# Designing a Minibinder for an Fe-S Metabolism Associated Domain, Step by Step

## The target and its site

The target is the Fe-S metabolism associated domain-containing protein from *Ruthenibacterium lactatiformans*; the sequence shown may be one domain of it. The binder is a small helical protein of 93 residues. No binding was measured for this document: its structures and its outcomes are all computed.

Target sequence: MTFEAREQRLLQNYRMLENDLDRFDWIIQKGLSLKDKNVTERIESNRIDSCDSGLWMTVSEQEGKIQVSISSDALLVQGVASLAAELVEGLTIDEALLVDENFPDKLYGDNIITPQRCASLKEILYRIRKYAEAWKKG

Starting binder sequence: SNIGRNIARKLAAESLELLEKGQDPATLKIVKKKLKKASQEAKKDPENKRAADQAEYLYQLAKAAYQEGDSPMYIKAMMKMARILIKEVDAQN

Structure prediction before any mutation:
């Protein structure tokens, strides 16, 4: 499934939710479903700087496919970051080159995806595309 | 058993009544304790497993809202938790 197809599916699911509680619920569920996946060390190089509450991420590759690990103590932050992880996990390197880091602007417009959280999502997606670009050159 | 589900329902109903009367920090602390206990009592009856699992999740949702300082969302999550517990007991009776 391409990045574009994944983003359309995510947008459709998010926009179908009727109120703030259901949207909050949906995001928290995403984060909790990933809590069993171990995340990398909370070191400066892994830090997503646009997130005040603390968010760490690593990107790696296995058999030509993107692997993403997310770590945060804040449940909402982990949930929001998990939206980005859902969009990119398991993409091939070629598919990851097509990641649109401005996609989060389409989620913006409620009290759940704030400007700061939107910026954090953009930073994650940007790092994924840059990882793929670097891998392709190497 | 029947005793655990009735205790859970009573605590959940009391929580909704308290939230209707006031949403000050002291009231919210009382409601938190009542709903945590209600969830624990619901778990004692295997027939309540679905409702108890839903309530446990909603407790985590309220925790997430609390971490963000989002009092309106915290209250909404706690109200939904209470309603789930009441609905399950009423469906079994």
């Amino acid at each position: 499934m391409t990045f574009e197809a994944r983003e359309q599916r995510l947008l459709q699911n998010y926009r179908m939710l009727e109120n703030d509680l259901d949207r909050f619920d949906w995001i928290i569920q995403k984060g909790l479903s990933l809590k069993d996946k171990n995340v990398t060390e909370r070191i400066e190089s892994n830090r997503i700087d646009s997130c005040d509450s603390g968010l760490w991420m690593t990107v790696s590759e296995q058999e030509g496919k993107i692997q993403v690990s997310i770590s945060s103590d804040a449940l909402l932050v982990q949930g929001v970051a998990s939206l980005a992880a859902e969009l990119v996990e398991g993409l091939t390197i070629d598919e990851a080159l097509l990641v649109d880091e401005n996609f989060p602007d389409k989620l913006y417009g409620d009290n759940i995806i704030t400007p700061q959280r939107c910026a954090s999502l953009k930073e994650i997606l940007y790092r994924i595309r840059k990882y793929a670009e670097a891998w392709k050159k190497g | 058993s029947n005793i655990g589900r009735n205790i859970a329902r009573k605590l959940a109903a009391e929580s909704l009544e308290l939230l209707e009367k006031g949403q000050d920090p002291a009231t919210l602390k009382i409601v938190k304790k009542k709903l945590k206990k209600a969830s624990q009592e619901a778990k004692k009856d295997p027939e309540n497993k679905r409702a108890a699992d839903q309530a446990e999740y909603l407790y985590q949702l309220a925790k997430a809202a609390y971490q963000e300082g989002d009092s309106p969302m915290y209250i909404k999550a706690m109200m939904k938790m209470a309603r789930i517990l009441i609905k399950e007991v009423d469906a079994q009776n």

The site on the target combines two kinds of surface. One is oily: L21, F24, I28 and L32 on helices, with L75 and L76 close by. The other is charged: the acids D20, D22 and D25, and a lone basic residue, R117.

In the modelled starting complex, the binder uses helices 3 and 4. On helix 3, Y57 hydrogen-bonds to D25 and to the backbone of D25 and Q29, and its ring lies against D25, Q29 and L32. L61 and A64 cover F24 and I28, with A64 also reaching L75, and E68 forms a salt bridge with R117. On helix 4, M73 covers D20, L21 and F24, while K76 rests on L21. This design is the first current lead. Each step makes one mutation in whichever design leads at that point.

## Step 1: E68K

In the event of E68K, affinity for the target will probably decrease, and by a wide margin. The current lead stays as it is. In the lead, binder residue E68 pairs its negative charge with the target's R117 and also touches L76. With lysine there, the model finds no docked arrangement it can trust. A likely reason is charge: lysine would set a positive group near the positive R117, turning attraction into repulsion.

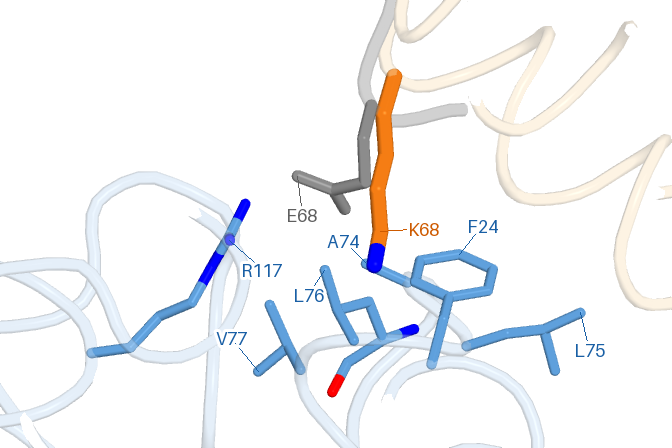
Close-up of E68K, laid onto the earlier design's pose, near target residues L75, L76 and R117; the old side chain is gray, the new one orange and the target's residues blue. Each close-up shows one of several predicted models, with close polar atoms joined by dashes; the text follows the consensus of the predictions, so the two can differ.

## Step 2: A64M

If A64M is engineered into this binder, the target is predicted to find it a much looser partner. The mutation is not kept. A64 sits mid-helix 3, a small side chain against F24, I28 and L75 of the target. The methionine version gives no dependable placement. Methionine is oily enough for these neighbours, so the likelier problem is size: there may be no room for a longer side chain.

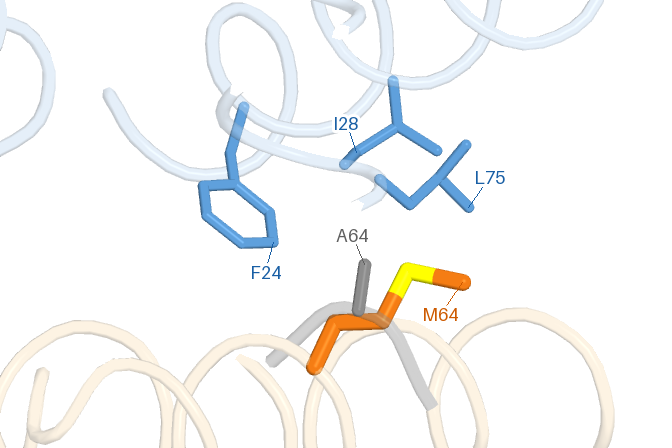
Close-up of A64M beside target residues F24, I28 and L75.

## Step 3: K80L

Next to the current lead, the K80L variant is predicted to bind the target far worse. The lead carries on without it. K80, on helix 4, makes only light contact with the target's L21, D22 and D25. With leucine, the predicted complex loses its definition. Two of those three neighbours are acids, so giving up a positive charge there is a plausible cost, even where contact is slight.

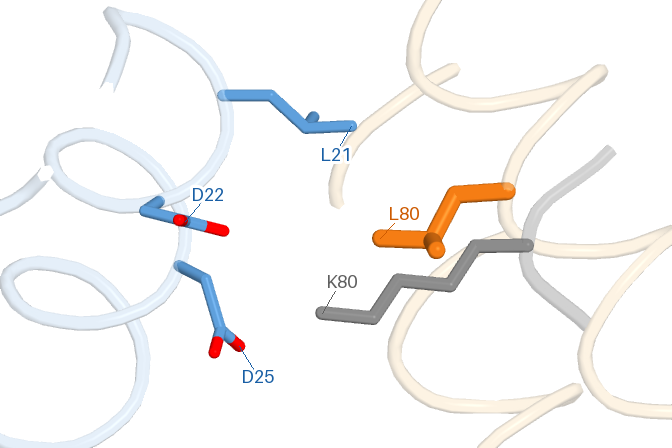
Close-up of K80L beside target residues L21, D22 and D25.

## Step 4: L61M

For L61M, the model expects binding to fall sharply, so L61 remains in the current lead. This leucine of helix 3 lies against F24, D25 and I28 of the target. The methionine variant has no pose that can be relied on. Both side chains are oily and similar in size, and the contacts do not explain why so mild a swap should cost so much.

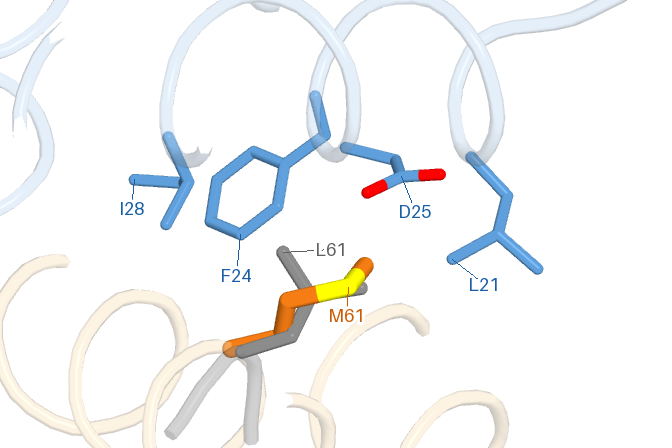
Close-up of L61M beside target residues L21, F24, D25 and I28.

## Step 5: Y57L

The Y57L variant is thought to leave this binder far less able to bind the target, and the current lead does not change. Y57 does two jobs on helix 3: it hydrogen-bonds to D25 and to the backbone of D25 and Q29, and it covers D25, Q29 and L32. Leucine yields no convincing complex. It could still offer an oily surface, but it has no polar group to replace the hydrogen bonds, which probably matters.

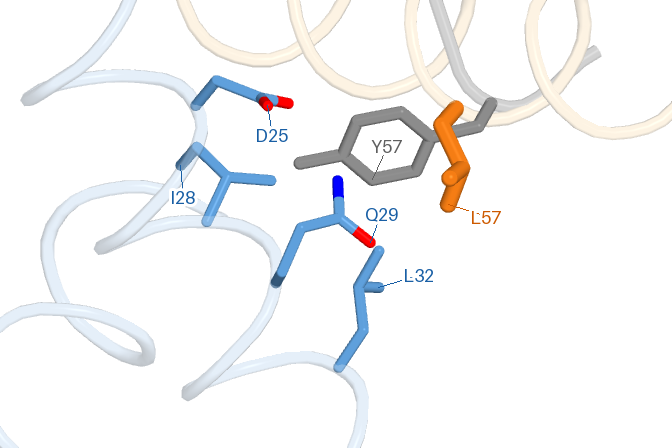
Close-up of Y57L beside target residues D25, I28, Q29 and L32.

## Step 6: L61H

With L61H, this binder is predicted to grip the target far worse. The lead keeps its leucine. The position is the one from step 4, facing F24, D25 and I28, and once more the model cannot settle on a binding arrangement. Histidine is more polar than leucine, which may suit the oily F24 and I28 poorly. Polarity cannot be the whole story at this position, though, since oily methionine fared just as badly.

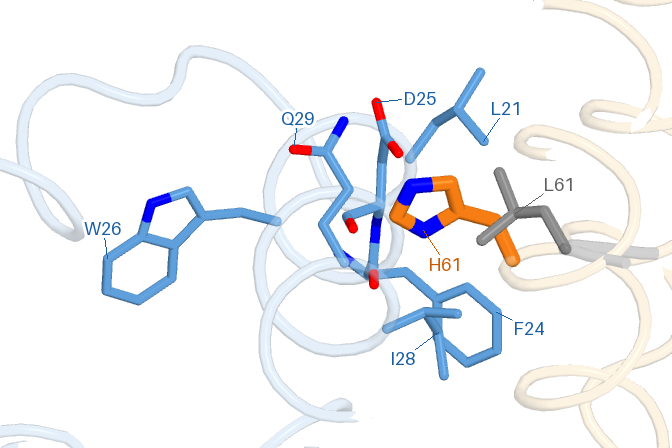
Close-up of L61H, laid onto the earlier design's pose, near target residues F24, D25 and I28.

## Step 7: K76I

In the event of K76I, affinity for the target will probably decrease by a large amount, and K76 is retained. This helix 4 lysine rests along the target's L21. Isoleucine, which might seem a natural match for a leucine, leaves the model without a trustworthy pose. One possible reason is the lost positive charge, because this part of the target is rich in acids, with D20 and D22 on either side of L21.

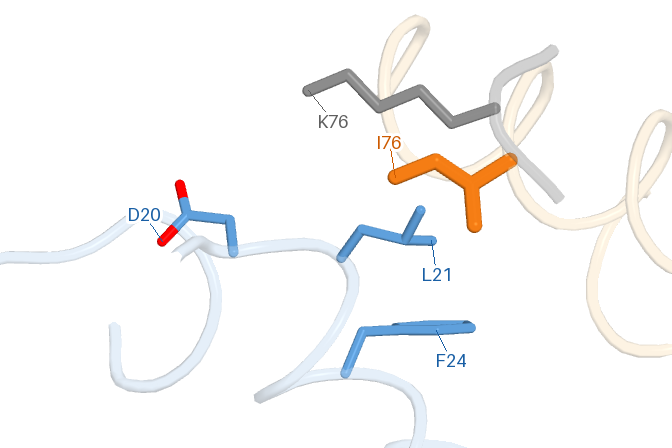
Close-up of K76I beside target residues D20, L21 and F24.

## Step 8: E68Q

If E68Q is engineered into this binder, the target is expected to find it a much looser partner. The current lead holds its place. Glutamine is nearly the same size as glutamate but carries no charge, so it cannot form the salt bridge that E68 makes with R117. The predicted interface becomes uncertain. Together with E68K, this suggests that the negative charge itself matters here.

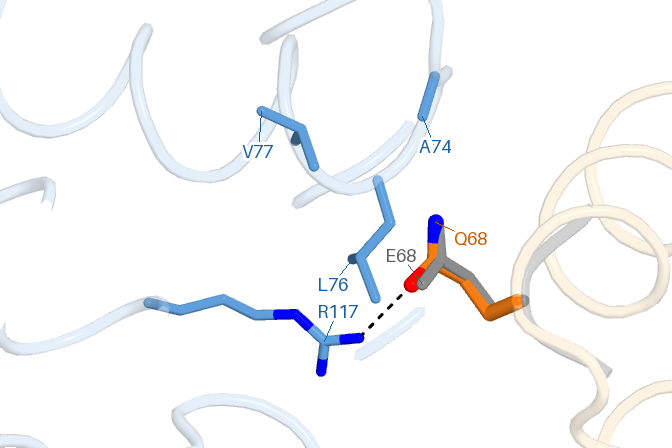
Close-up of E68Q beside target residues A74, L76 and R117.

## Step 9: Y57Q

Next to the current lead, the Y57Q variant is predicted to bind the target far worse, and Y57 stays. Glutamine can hydrogen-bond, which leucine in step 5 could not, yet the model again fails to place the binder with confidence. What glutamine lacks is the aromatic ring that lies over D25, Q29 and L32. The tyrosine probably earns its place by offering both features at once.

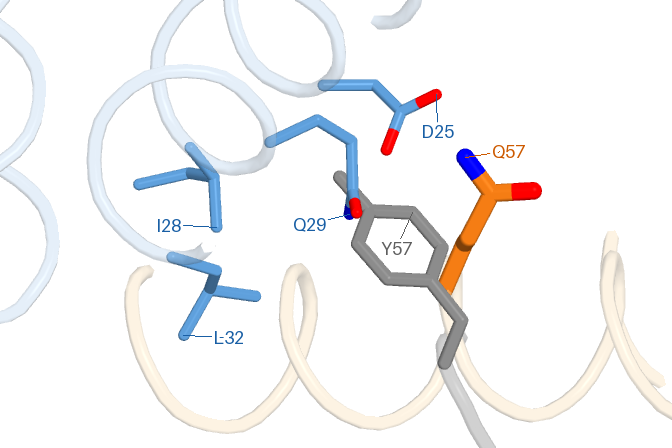
Close-up of Y57Q beside target residues D25, I28, Q29 and L32.

## Step 10: M73I

For M73I, the model expects binding to fall steeply, and the lead is unaltered. M73 is on helix 4, where it covers D20, L21 and F24 of the target. With isoleucine, no well-defined complex emerges. Oiliness is preserved, so shape is the likelier issue: isoleucine is shorter and branched close to the backbone, and may not cover the same surface.

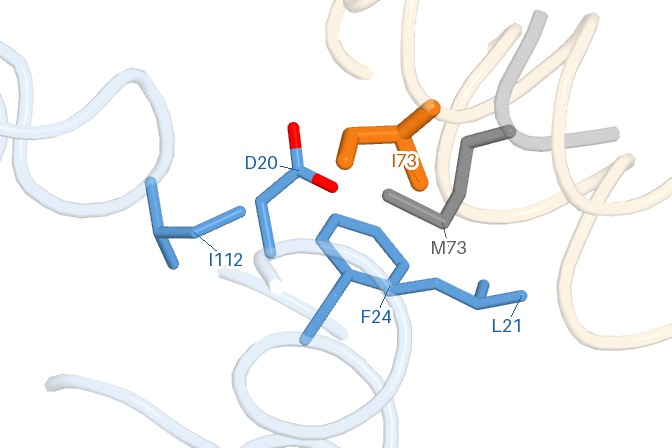
Close-up of M73I beside target residues D20, L21, F24 and I112.

## Step 11: A64L

The A64L variant is thought to leave this binder far less able to bind the target, so alanine remains at position 64. Like methionine in step 2, leucine adds oily bulk where A64 meets F24, I28 and L75, and like methionine it leaves the pose unresolved. Two larger side chains of different shape now give the same result, which fits the idea of a tight spot.

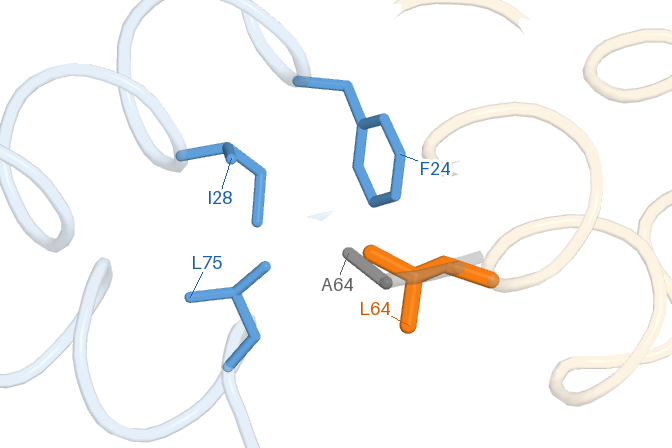
Close-up of A64L beside target residues F24, I28 and L75.

## Step 12: A77V

With A77V, this binder is predicted to grip the target better. The mutation is carried forward, and the current lead now has V77. On helix 4, A77 only grazes the target's L21, and V77 is described the same way, so the listed contacts do not account for the gain. Valine does offer a little more oily surface beside a leucine, which may help.

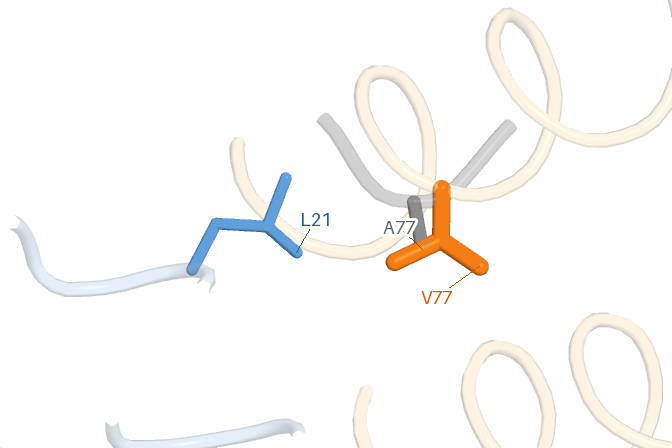
Close-up of A77V beside target residue L21.

## Step 13: D70E

In the event of D70E, affinity for the target will probably increase. The mutation is kept, so the lead now carries V77 and E70. D70 sits in the loop between helices 3 and 4 and has no lasting contact with the target, whereas E70 forms a salt bridge with R117. Glutamate's extra length probably helps it reach. The binder also shifts: Y57 gains contact with I28, and E68 gains A74 and a hydrogen bond to the backbone of L75. In exchange, L61 gives up F24, D25 and I28.

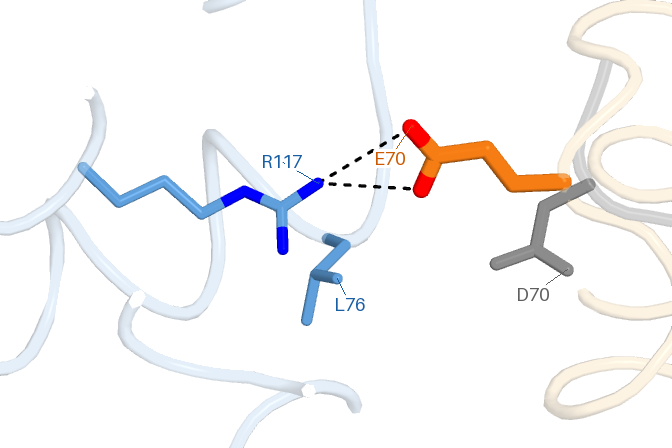
Close-up of D70E beside target residues L76 and R117, with the old binder laid onto the new pose.

## Step 14: G69D

If G69D is engineered into this binder, the target is predicted to find it a much looser partner. The lead remains the design with V77 and E70. Neither G69 nor D69 has a steady contact with the target, so any effect is indirect. The pose moves: L61 regains F24, D25 and I28, while Y57 loses I28, Q60 loses L32 and E68 loses A74. Glycine is unusually flexible, and the loop may need that, but the contacts alone do not explain so large a drop.

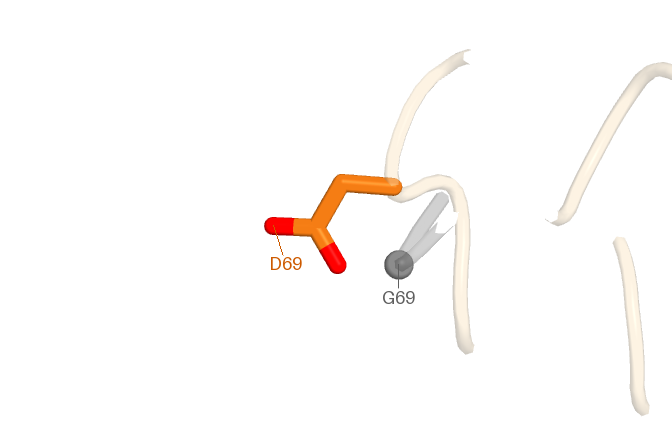
Close-up of G69D, with the old binder laid onto the new pose; no target residue is close enough to be drawn.

## Step 15: Q60N

Next to the current lead, the Q60N variant is predicted to bind the target far worse, and Q60 is kept. On helix 3, Q60 lies against the target's L32. Asparagine carries the same polar group on a shorter side chain, and the model no longer offers a firm pose. Reduced reach toward L32 is a reasonable guess at the cause.

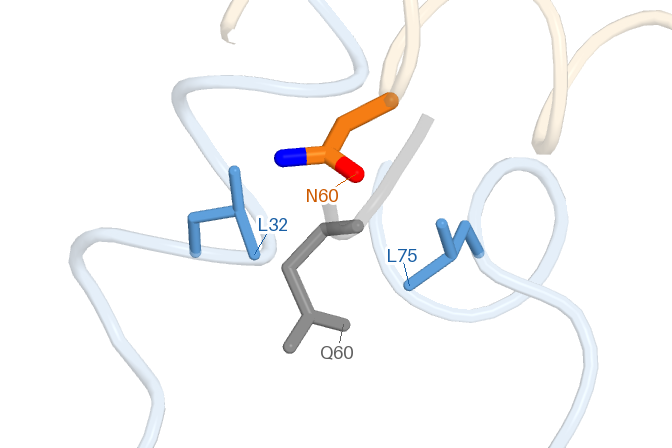
Close-up of Q60N beside target residues L32 and L75.

## Step 16: Y57E

For Y57E, the model expects binding to fall heavily, leaving the lead in place. In this lead, Y57 hydrogen-bonds to D25 and its backbone and covers D25, I28, Q29 and L32. Glutamate gives no stable prediction. It lacks the ring, as leucine and glutamine did, and it would also bring a negative charge close to the acidic D25, a likely extra penalty.

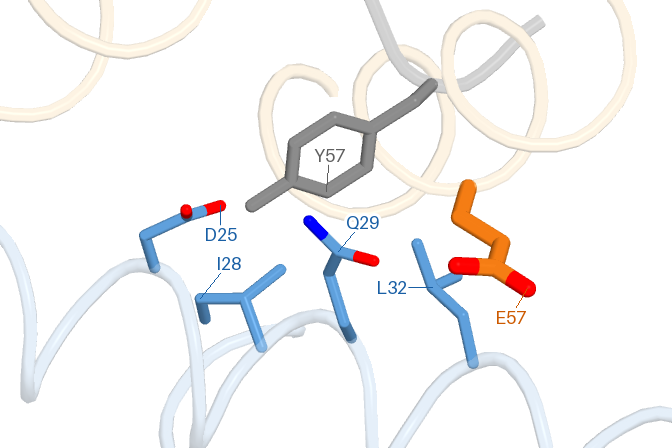
Close-up of Y57E, laid onto the earlier design's pose, near target residues D25, I28, Q29 and L32.

## Step 17: Q60P

The Q60P variant is thought to leave this binder less able to bind the target, a plain loss rather than a drastic one. The lead is not replaced. P60 makes only faint contact with L32 and L75. The pose shifts, and L61 recovers F24, D25 and I28, but Y57 loses its hydrogen bond to the backbone of D25 and its contacts with I28 and L32. Proline tends to disrupt helices, which may be what disturbs its neighbour Y57.

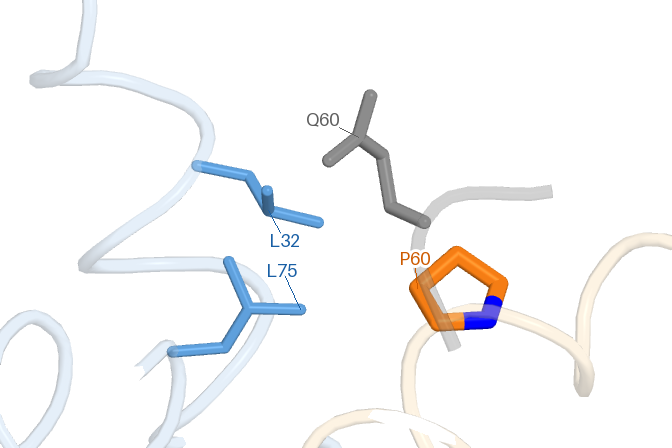
Close-up of Q60P beside target residues L32 and L75.

## The final design

The best design overall is the starting binder with D70E/A77V, predicted to bind far better than the start.

Final binder sequence: SNIGRNIARKLAAESLELLEKGQDPATLKIVKKKLKKASQEAKKDPENKRAADQAEYLYQLAKAAYQEGESPMYIKVMMKMARILIKEVDAQN

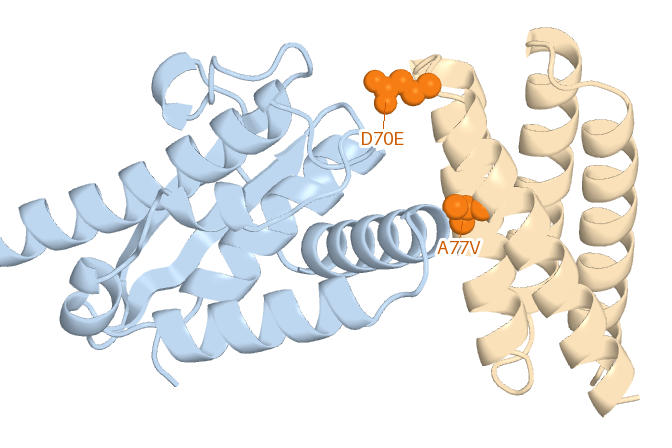
The whole final complex, with the target in pale blue, the binder in pale orange and the side chains that differ from the start as orange spheres.

## What this target wants from a binder

The predictions favor tyrosine at position 57, where an aromatic ring and a hydrogen-bonding group work together over D25, I28, Q29 and L32. Leucine, glutamine and glutamate each fall short. Next to it, Q60 suits L32, and both a shorter side chain and proline are disfavored.

Position 64 calls for a small residue, since methionine and leucine both fail there. M73 is favored over isoleucine against L21 and F24. At position 77, valine is preferred to alanine, and in the final model it lies against L21, F24 and D25.

Charge should complement the target. Acids suit the R117 side: E68 tolerates neither lysine nor glutamine, and E70 makes the salt bridge to R117 in the final model. Lysines suit the acidic side: K76 rests on L21, K80 pairs with D22, and an oily replacement at either is predicted to be costly.

Two lessons stay tentative. L61 tolerated neither methionine nor histidine in the starting pose, yet the better-ranked pose of step 13 gives up its main contacts, so its role is unclear. G69 is best left alone, though its contacts do not show why.